Designing a minibinder for a Micromonospora GGDEF protein

The target was a GGDEF domain-containing protein from Micromonospora, and the sequence used may represent just one domain of it. Its binding site spanned two helical stretches and the loops near the start of the chain.

Target sequence: MQRAGHRRAPTWWPAPGAPGWGALQATHDEITGLPNRRLLLTRLRAALAADVACGLVLLDLDGFKTVNDTFGHDTGNVLLAHVGRVLAGLDGSVEVAARLSGDEFALLVRGDRDETAAAARAAYRTIGATRIDLDSGTVTVTASVGYTHTHDPQASPRQLLAEADVAMYEAKRSRTGVHGHHPLAAPGRRSRDRH

Starting design, a minibinder of 92 residues: MKSFKEEFKEDLKELKEFYESLEEMLKELAKINPEKAEEVEESFNELKELVEIAEDLLENYDEDRNDELEDYIEEAFEKAIIVFEALAELLQ

A model of the two together, with the target as the first chain:
């Protein structure tokens, strides 16, 4: 007996028109089969309410618009589905892998900051290993990845998304691939001499 | 450019479609295993109440109550997901 390849997908998958199809559409992304934004946020709220240390990884695909423009939207959807399978296959510290919108994905990580960083780096590496051979050429992709971590039950999902988004933007701007959100430096650190 | 009210209308439409799909699943479960359907029915009725509250707040829309309306919509989606997972498991 073999489970489906999506870690957070339901084990039951109704056909269009069957009972439950509408509920599946309300919780999952049709292109990738991953949980959608709504399901991710619900799980994140539950983790914060349970006072569980958790991390949030946010990523987007570099140059996704160019893939669509060059190869067409059908190819873009093939790439999205591939990324979905890759993210669903990440190890057990990742509780939810989700597609938020367009080329944006997120991971909810149940664990400490090191485990969150490891999940972010794993996502970056496995997406970067993508090679999809088409008649029209080979599609490859890289991601820009940001992450944040908290053990504060008063933290909100909106705040964590904003922190991860800032980190993702820094990863993109600096071309480092993966960037973690850090609170302000501890008091007492000296600034370096500069001109 | 969507106003908060327009966003809430879209959220509530999505919530009601989700709710209707869950109602269909509950009816199907009741045909197969009435005792298990009864176990889910209390949670489903709690969801129904949350949807009705959100509908009333939107029908009598007041921007000063945006946080309250948002909270009910979010609580309703959370309950709906719990109900969906229970029904999906029991229908397998």
């Amino acid at each position: 007996m073999q489970r489906a390849g999506h870690r957070r997908a339901p084990t039951w998958w109704p056909a269009p028109g069957a009972p439950g199809w509408g509920a599946l559409q309300a919780t999952h992304d049709e292109i990738t089969g991953l949980p959608n934004r709504r399901l991710l946020l619900t799980r994140l709220r539950a983790a914060l309410a349970a006072d569980v240390a958790c991390g949030l990884v946010l990523l987007d695909l570099d140059g996704f618009k160019t893939v669509n423009d060059t190869f067409g939207h059908d190819t873009g959807n093939v790439l999205l589905a591939h990324v979905g399978r890759v993210l669903a296959g990440l190890d057990g510290s990742v509780e939810v892998a989700a597609r938020l919108s367009g080329d944006e994905f997120a991971l909810l990580v149940r664990g400490d900051r090191d485990e969150t960083a490891a999940a972010a780096r794993a996502a970056y590496r496995t997406i970067g290993a993508t090679r999809i051979d088409l008649d029209s050429g080979t599609v490859t992709v890289t991601a820009s990845v940001g992450y944040t971590h908290t053990h504060d039950p008063q933290a909100s999902p909106r705040q964590l998304l904003a922190e991860a988004d800032v980190a993702m933007y820094e990863a993109k701007r600096s071309r480092t691939g993966v960037h973690g959100h850090h609170p302000l430096a501890a008091p007492g650190r000296r600034s370096r001499d500069r001109h | 450019m969507k106003s908060f009210k327009e966003e809430f209308k879209e959220d509530l439409k999505e919530l009601k479609e989700f709710y209707e799909s869950l109602e269909e699943m509950l009816k199907e479960l009741a045909k197969i295993n009435p005792e298990k359907a009864e176990e889910v029915e209390e949670s489903f009725n709690e969801l129904k109440e949350l949807v009705e509250i959100a509908e009333d707040l939107l029908e009598n829309y007041d921007e000063d109550r945006n946080d309250e309306l948002e909270d009910y919509i979010e609580e309703a989606f959370e309950k709906a997901i719990i109900v969906f997972e229970a029904l999906a498991e029991l229908l397998q």

The binder met this site with its first and third helices. From the first, Asp11 and Glu14 formed salt bridges with the target's Arg38, Phe18 and Ser21 lay along the target helix around Ala23, and Met25 reached Trp12 and Gly20. The third helix ran from Glu74, beside the target's Arg45, past Leu39, Thr42 and Arg43, to Ala88, beside the target's Trp12.

All structures and outcomes here were computed from models of the interface, and none was measured. Each round made one or more replacements in the template, meaning the best design so far, and was judged against it.

Round 1 combined D11S, F18Y and I81E, and was predicted to be severely damaging. No reliable binding pose emerged. In the template, Asp11 paired with the target's Arg38, Phe18 rested on Ala23, Ala26 and Thr27, and Ile81 covered Leu39 and Thr42. The replacements removed a charge from the first contact and brought polar groups into the other two. Burying a hydroxyl or carboxylate without a partner is costly, which may explain the result, though the blame could not be divided.

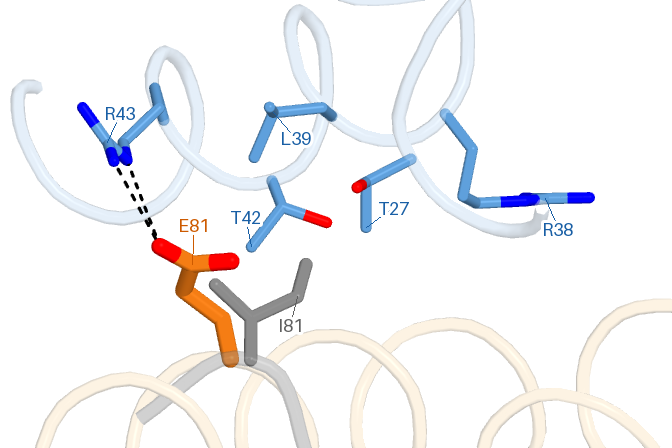
The binder's I81E near Thr27, Arg38, Leu39, Thr42 and Arg43, with the old side chain gray, the new one orange and target residues blue, as in all the close-ups. In every panel, a dashed line is a polar contact in that particular model; the discussion ignores those that don't recur across predictions.

In round 2, E10Q was predicted to be tolerated. Neither glutamate nor glutamine at this position on the binder's first helix kept a steady contact with the target, so the lost charge apparently had little to do there. The template stayed as it was.

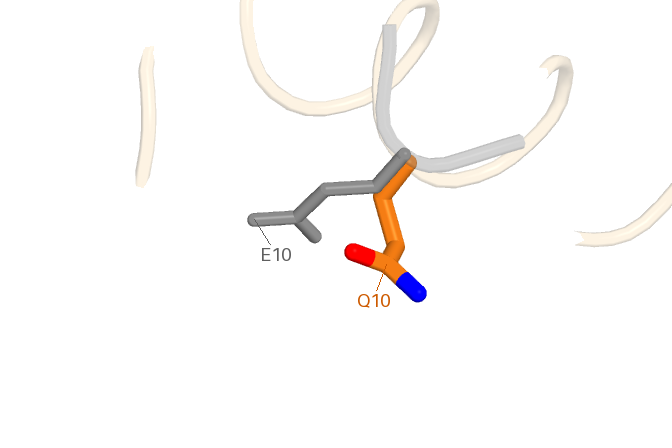
E10Q on the binder, with no target residue near enough to be drawn.

E85A, in round 3, was predicted to be damaging. The binder's Glu85 had formed a salt bridge with the target's Arg43, whereas alanine, short and uncharged, made no lasting contact. Since this was the only replacement, it suggested that an acid reaching Arg43 was worth keeping.

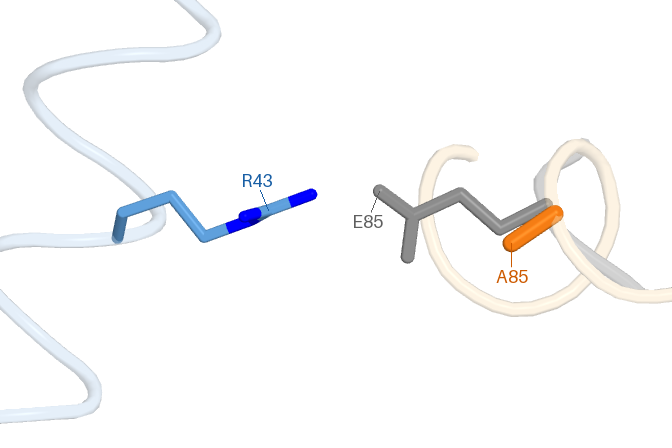
E85A beside the target's Arg43.

Round 4 brought together E74Q, A88E and Q92N, a set predicted to be damaging. Gln74 still lay against the target's Arg45 but could not form the salt bridge of Glu74. At the binder's far end, Glu88 lost alanine's contact with the target's Trp12, and the shorter Asn92 kept neither glutamine's hydrogen bond to Thr11 nor its contact with Trp12. The binder's Met25 left Trp12 too. The thinner cover around that ring was a plausible cause, but no single loss was isolated.

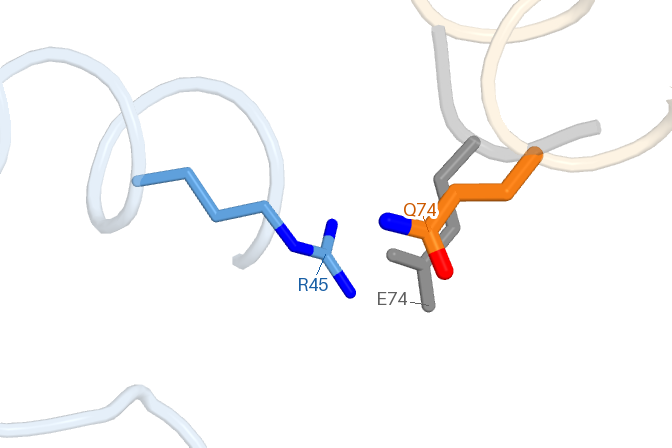
E74Q beside the target's Arg45.

The prediction for F77W in round 5 was that it would be tolerated. Tryptophan lay against the target's Arg38 as phenylalanine had, a contact that suits a flat aromatic ring. Elsewhere, the binder's Glu14 lost its salt bridge with Arg38, and Ser21 lost its hydrogen bond to the backbone of the target's Gly22. The larger ring brought no net gain, and Phe77 stayed.

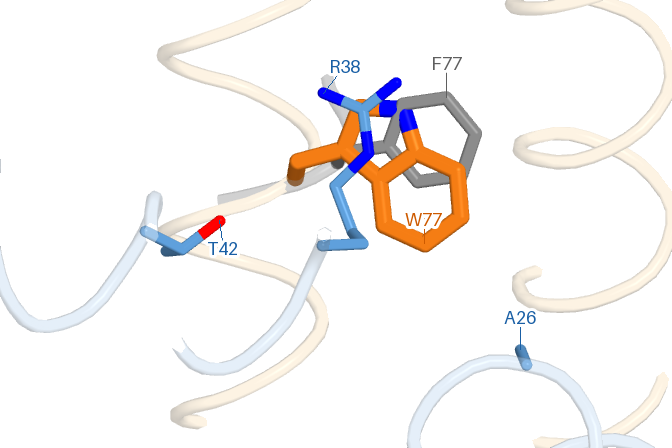
F77W with the target's Ala26, Arg38 and Thr42.

Round 6 tried D11N, which was also predicted to be tolerated. Asparagine only grazed the target's Arg38, where aspartate had made a salt bridge. That bridge therefore looked dispensable, perhaps because the binder still had Glu14 near the same arginine. The template kept Asp11.

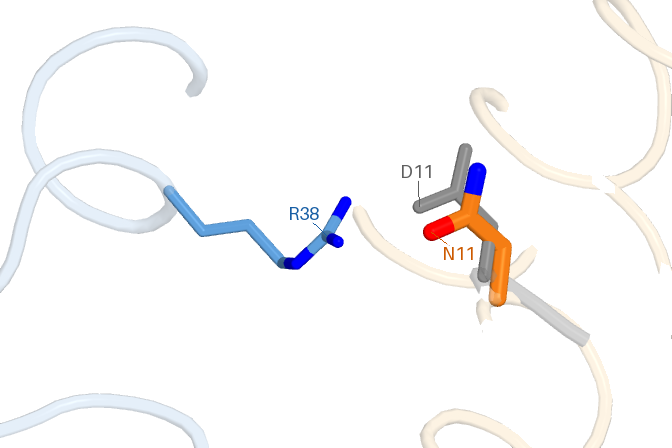
D11N beside the target's Arg38.

E14D, L22W and L91H made up round 7 and were predicted to be highly damaging, leaving no dependable model of the complex. The binder's Glu14 had reached the target's Arg38, while Leu22 just brushed Ala23 and Leu91 just brushed Trp12. A shorter acid might have fallen short of the arginine, tryptophan might have crowded its neighbors, and histidine was more polar than the leucine it replaced. The round could not distinguish these possibilities.

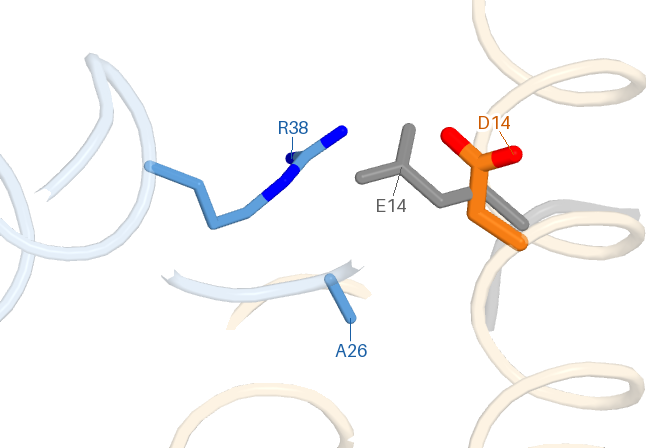
E14D near the target's Ala26 and Arg38, with the variant laid onto the earlier design's pose.

Round 8, with F18M, S21G and F77L, was predicted to be very damaging, and the binder could not be placed with confidence. The set removed the rings that had rested on the target's Ala23, Ala26 and Thr27 (Phe18) and on Arg38 (Phe77). It also removed the serine that sat against the target's Gly22 and Ala23 and hydrogen bonded to their backbone. Glycine has no hydroxyl and tends to loosen a helix, so lost contacts and a less stable helix may both have contributed.

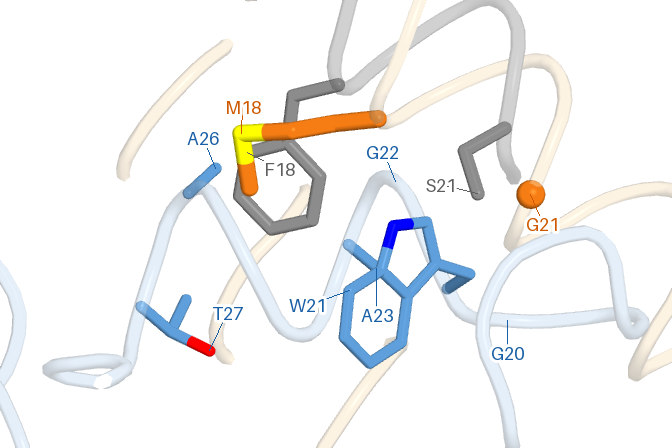
F18M and S21G along the target's Gly20, Trp21, Gly22, Ala23, Ala26 and Thr27.

For round 9 the replacements were E70I, F84W and E85N, together predicted to be severely damaging. Again there was no trustworthy pose. The binder's Glu70 had made no steady contact, but Phe84 had fitted against the target's Ala23, Leu24 and Thr27, where tryptophan may have been too bulky. Asn85 gave up the charge that paired with Arg43, a loss already costly in round 3, although its share here was unknown.

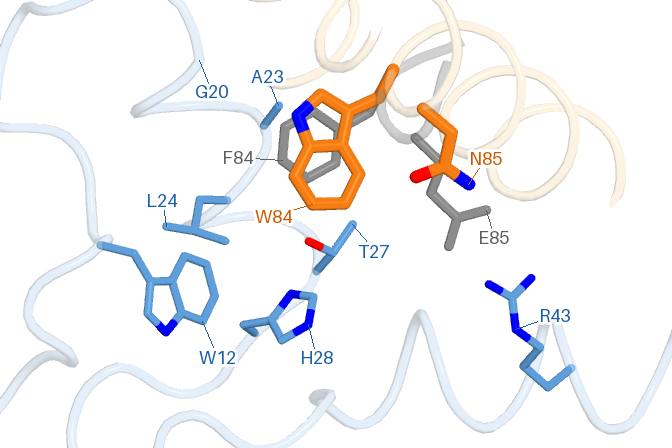
F84W and E85N amid target residues including Trp12, Ala23, Leu24, Thr27 and Arg43.

Q92F, the replacement in round 10, was predicted to be tolerated. Phenylalanine at the binder's tip kept the contact with the target's Trp12 but gave up glutamine's hydrogen bond to Thr11, and the binder's Met25 slipped off Trp12. Contact between the rings may have offset those losses. The template was unchanged.

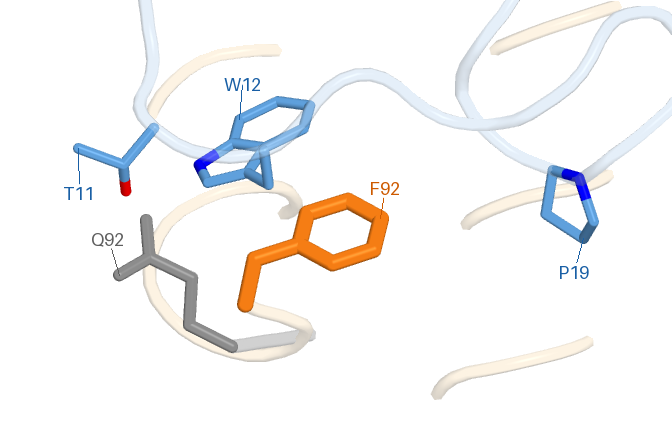
Q92F near the target's Thr11, Trp12 and Pro19.

Round 11 made the single replacement F18N, and it was predicted to be severely damaging. This alone was enough to leave the binder without a credible pose. The target's Ala23, Ala26 and Thr27 present small side chains and a largely nonpolar surface, which a broad ring can cover and a small polar amide cannot. Phe18 thus appeared to be an anchor. That fitted rounds 1 and 8, though tyrosine and methionine were never tested there alone.

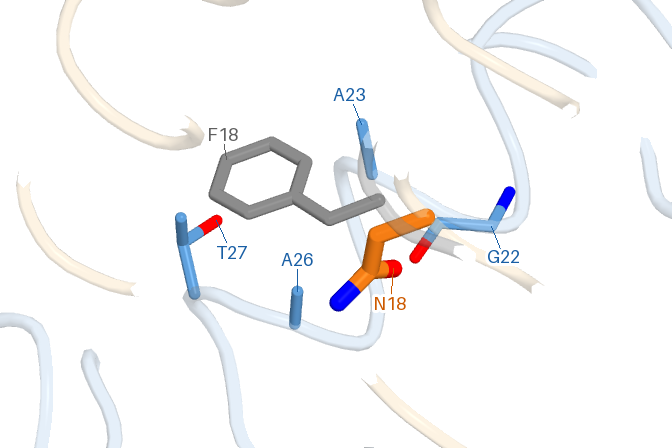
F18N facing the target's Gly22, Ala23, Ala26 and Thr27.

In round 12, E14I, E24K and E74I were jointly predicted to be highly damaging, with no convincing pose to inspect. The binder's Glu14 and Glu74 had formed salt bridges with the target's Arg38 and Arg45, while Glu24 had only skimmed Pro19. Removing these acids and adding a lysine made the binder considerably less negative, which probably suited the arginine-rich site poorly. The individual effects remained unresolved.

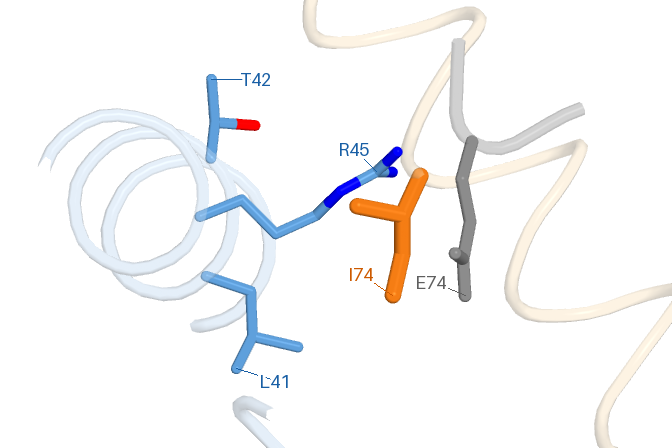
E74I near the target's Leu41, Thr42 and Arg45.

Round 13 introduced I82D, which was predicted to be advantageous. Isoleucine at this spot on the binder's third helix had no steady partner, whereas aspartate formed a salt bridge with the target's Arg43. With Glu85 about a helical turn away, the arginine now had acids on either side. The new pairing likely explained the gain, which came despite the binder's Met25 losing contact with Trp12. This design became the template.

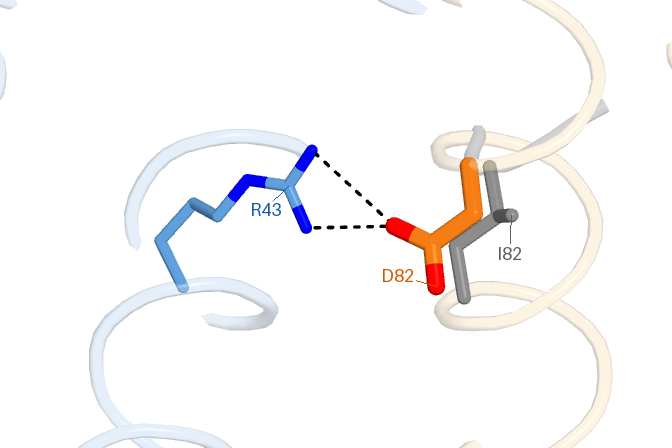
I82D beside the target's Arg43.

E74F followed in round 14 and was predicted to be advantageous. Glutamate had lain against the target's Arg45 and formed a salt bridge with it. Phenylalanine gave up the bridge but spread across Thr42, Arg45 and Ala46, and the binder's Met25 regained Trp12. An arginine offers a hydrocarbon stem and a flat head as well as a charge, and covering this wider patch seemed to be worth more than the ion pair. Phe74 joined Asp82 in the template.

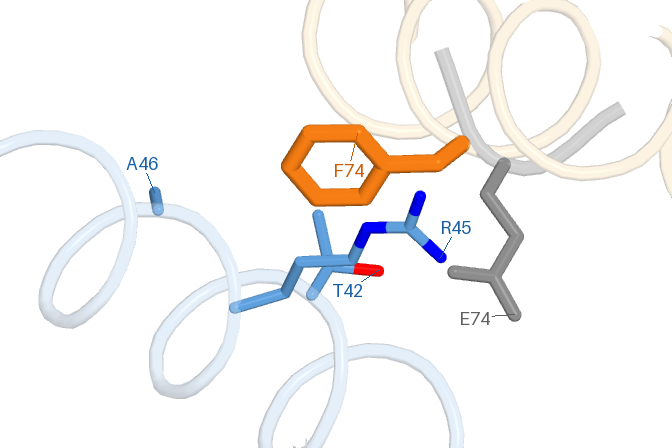
E74F against the target's Thr42, Arg45 and Ala46.

In round 15, A88F was predicted to be tolerated. In the current template, Ala88 sat against the target's Trp12 and made a backbone hydrogen bond to it. Phenylalanine, despite its size, scarcely met Trp12, and the binder's Met25 lost that contact as well. The contacts did not explain why these losses cost so little. Ala88 was retained.

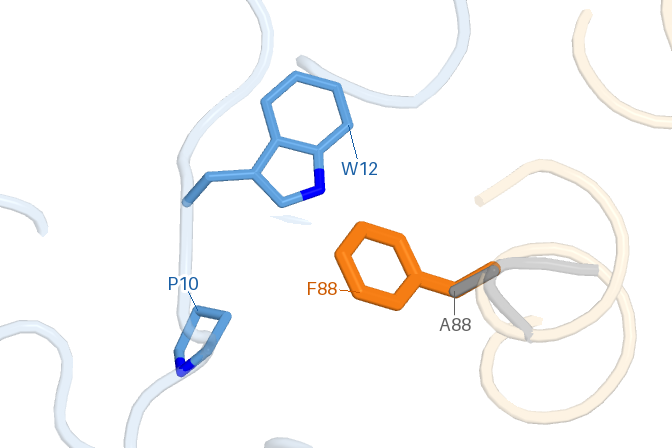
A88F near the target's Pro10 and Trp12.

Round 16 combined L22Q, F74V and E85D, and the set was predicted to be very damaging. The binder settled into a different pose. Val74 lay against the target's Arg38, Leu39 and Thr42 in place of the patch Phe74 had covered. Asp85 touched and hydrogen bonded to Trp12 instead of pairing with Arg43, and Gln22 lost leucine's faint contact with Ala23. Shortening the side chains at 74 and 85 may have weakened the contacts that held the helix in place, but neither was tested alone.

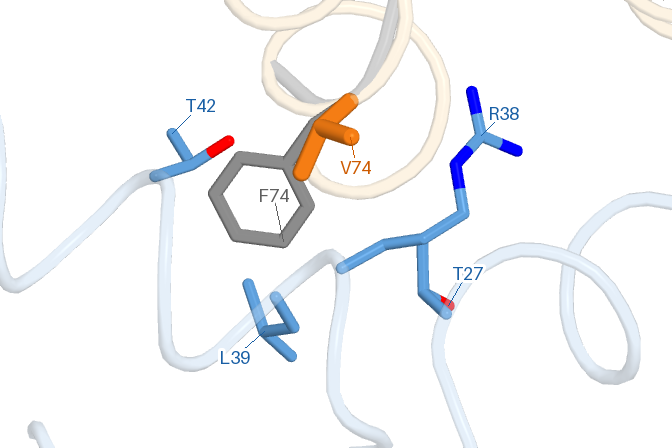
F74V with the target's Thr27, Arg38, Leu39 and Thr42, with the old binder laid onto the new pose.

I81V, in round 17, was predicted to be damaging. The binder's isoleucine had touched both Leu39 and Thr42 of the target, while valine, one carbon smaller, reached only Leu39. Even a conservative replacement mattered here, suggesting that the position needed a nonpolar side chain long enough to span both. The glutamate of round 1 was consistent with that reading.

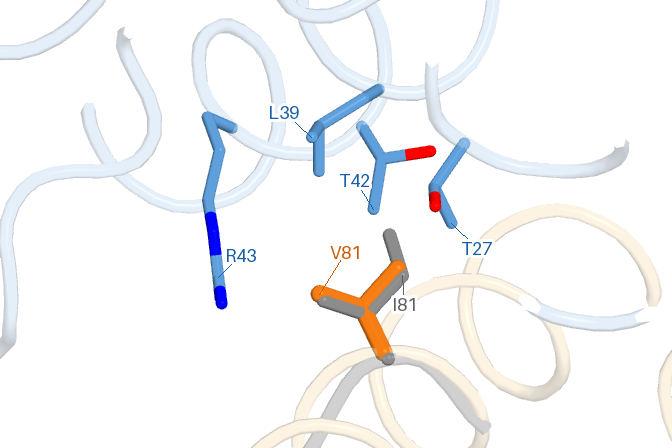
I81V among the target's Thr27, Leu39, Thr42 and Arg43.

Round 18 made K13E, E17P and A88M, which together were predicted to be advantageous. Binder positions 13 and 17 had no steady target contact before or after. Met88 lost alanine's backbone hydrogen bond but nestled against the target's Pro10, Trp12 and Pro14, perhaps because a flexible chain could fit among those rings as phenylalanine had not. The binder's Ser21 gained a hydrogen bond to the backbone of Gly20, while Met25 left Trp12. Methionine made the most visible difference, but the added negative charge or the proline's effect on the first helix could also have mattered. All three were carried forward.

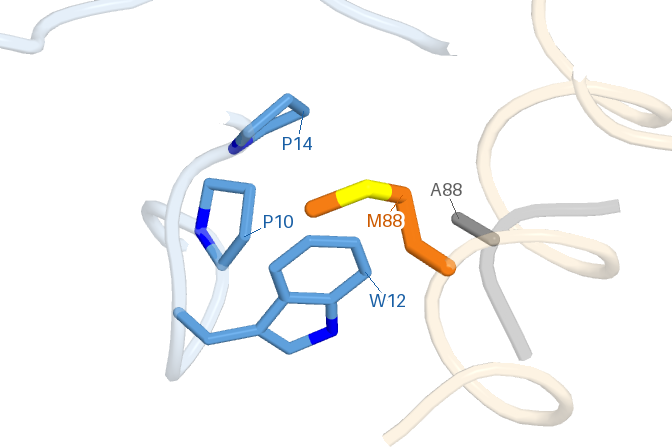
A88M among the target's Pro10, Trp12 and Pro14.

That design was the best overall. It carried K13E, E17P, E74F, I82D and A88M, and was predicted to be strongly advantageous relative to the start, with a confidently modelled interface. In that model the binder's Glu70 and Asp71 formed salt bridges with the target's Arg45, so the arginine had acidic partners even with phenylalanine at 74. Glu85 reached the target's Arg7 as well as Arg43.

Final design: MKSFKEEFKEDLEELKPFYESLEEMLKELAKINPEKAEEVEESFNELKELVEIAEDLLENYDEDRNDELEDYIFEAFEKAIDVFEALMELLQ

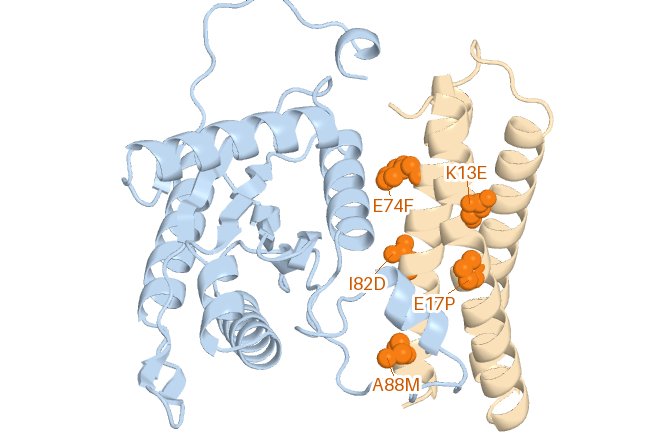
The whole final complex, with the target pale blue, the binder pale orange and the side chains that differ from the start shown as orange spheres.

For this target, the predictions favored a binder with well-fitted nonpolar contacts bordered by acids. The clearest nonpolar preferences were phenylalanine at binder position 18 over the target's Ala23, Ala26 and Thr27, isoleucine at 81 across Leu39 and Thr42, and phenylalanine at 74 over Thr42, Arg45 and Ala46. Acids at 82 and 85 were favored for the target's Arg43. With less direct support, the models also pointed to methionine at 88 among Pro10, Trp12 and Pro14, phenylalanine at 84 against Ala23 and Leu24, serine at 21 for the target's backbone, and Glu14 with an aromatic ring at 77 for Arg38. Binder positions 10, 11 and 92 accepted the single replacements tried. The predictions argued against a small polar residue at 18, a shorter side chain at 81 and losing the charge at 85, and, more tentatively, against stripping several acids at once from the face that meets the target's arginines.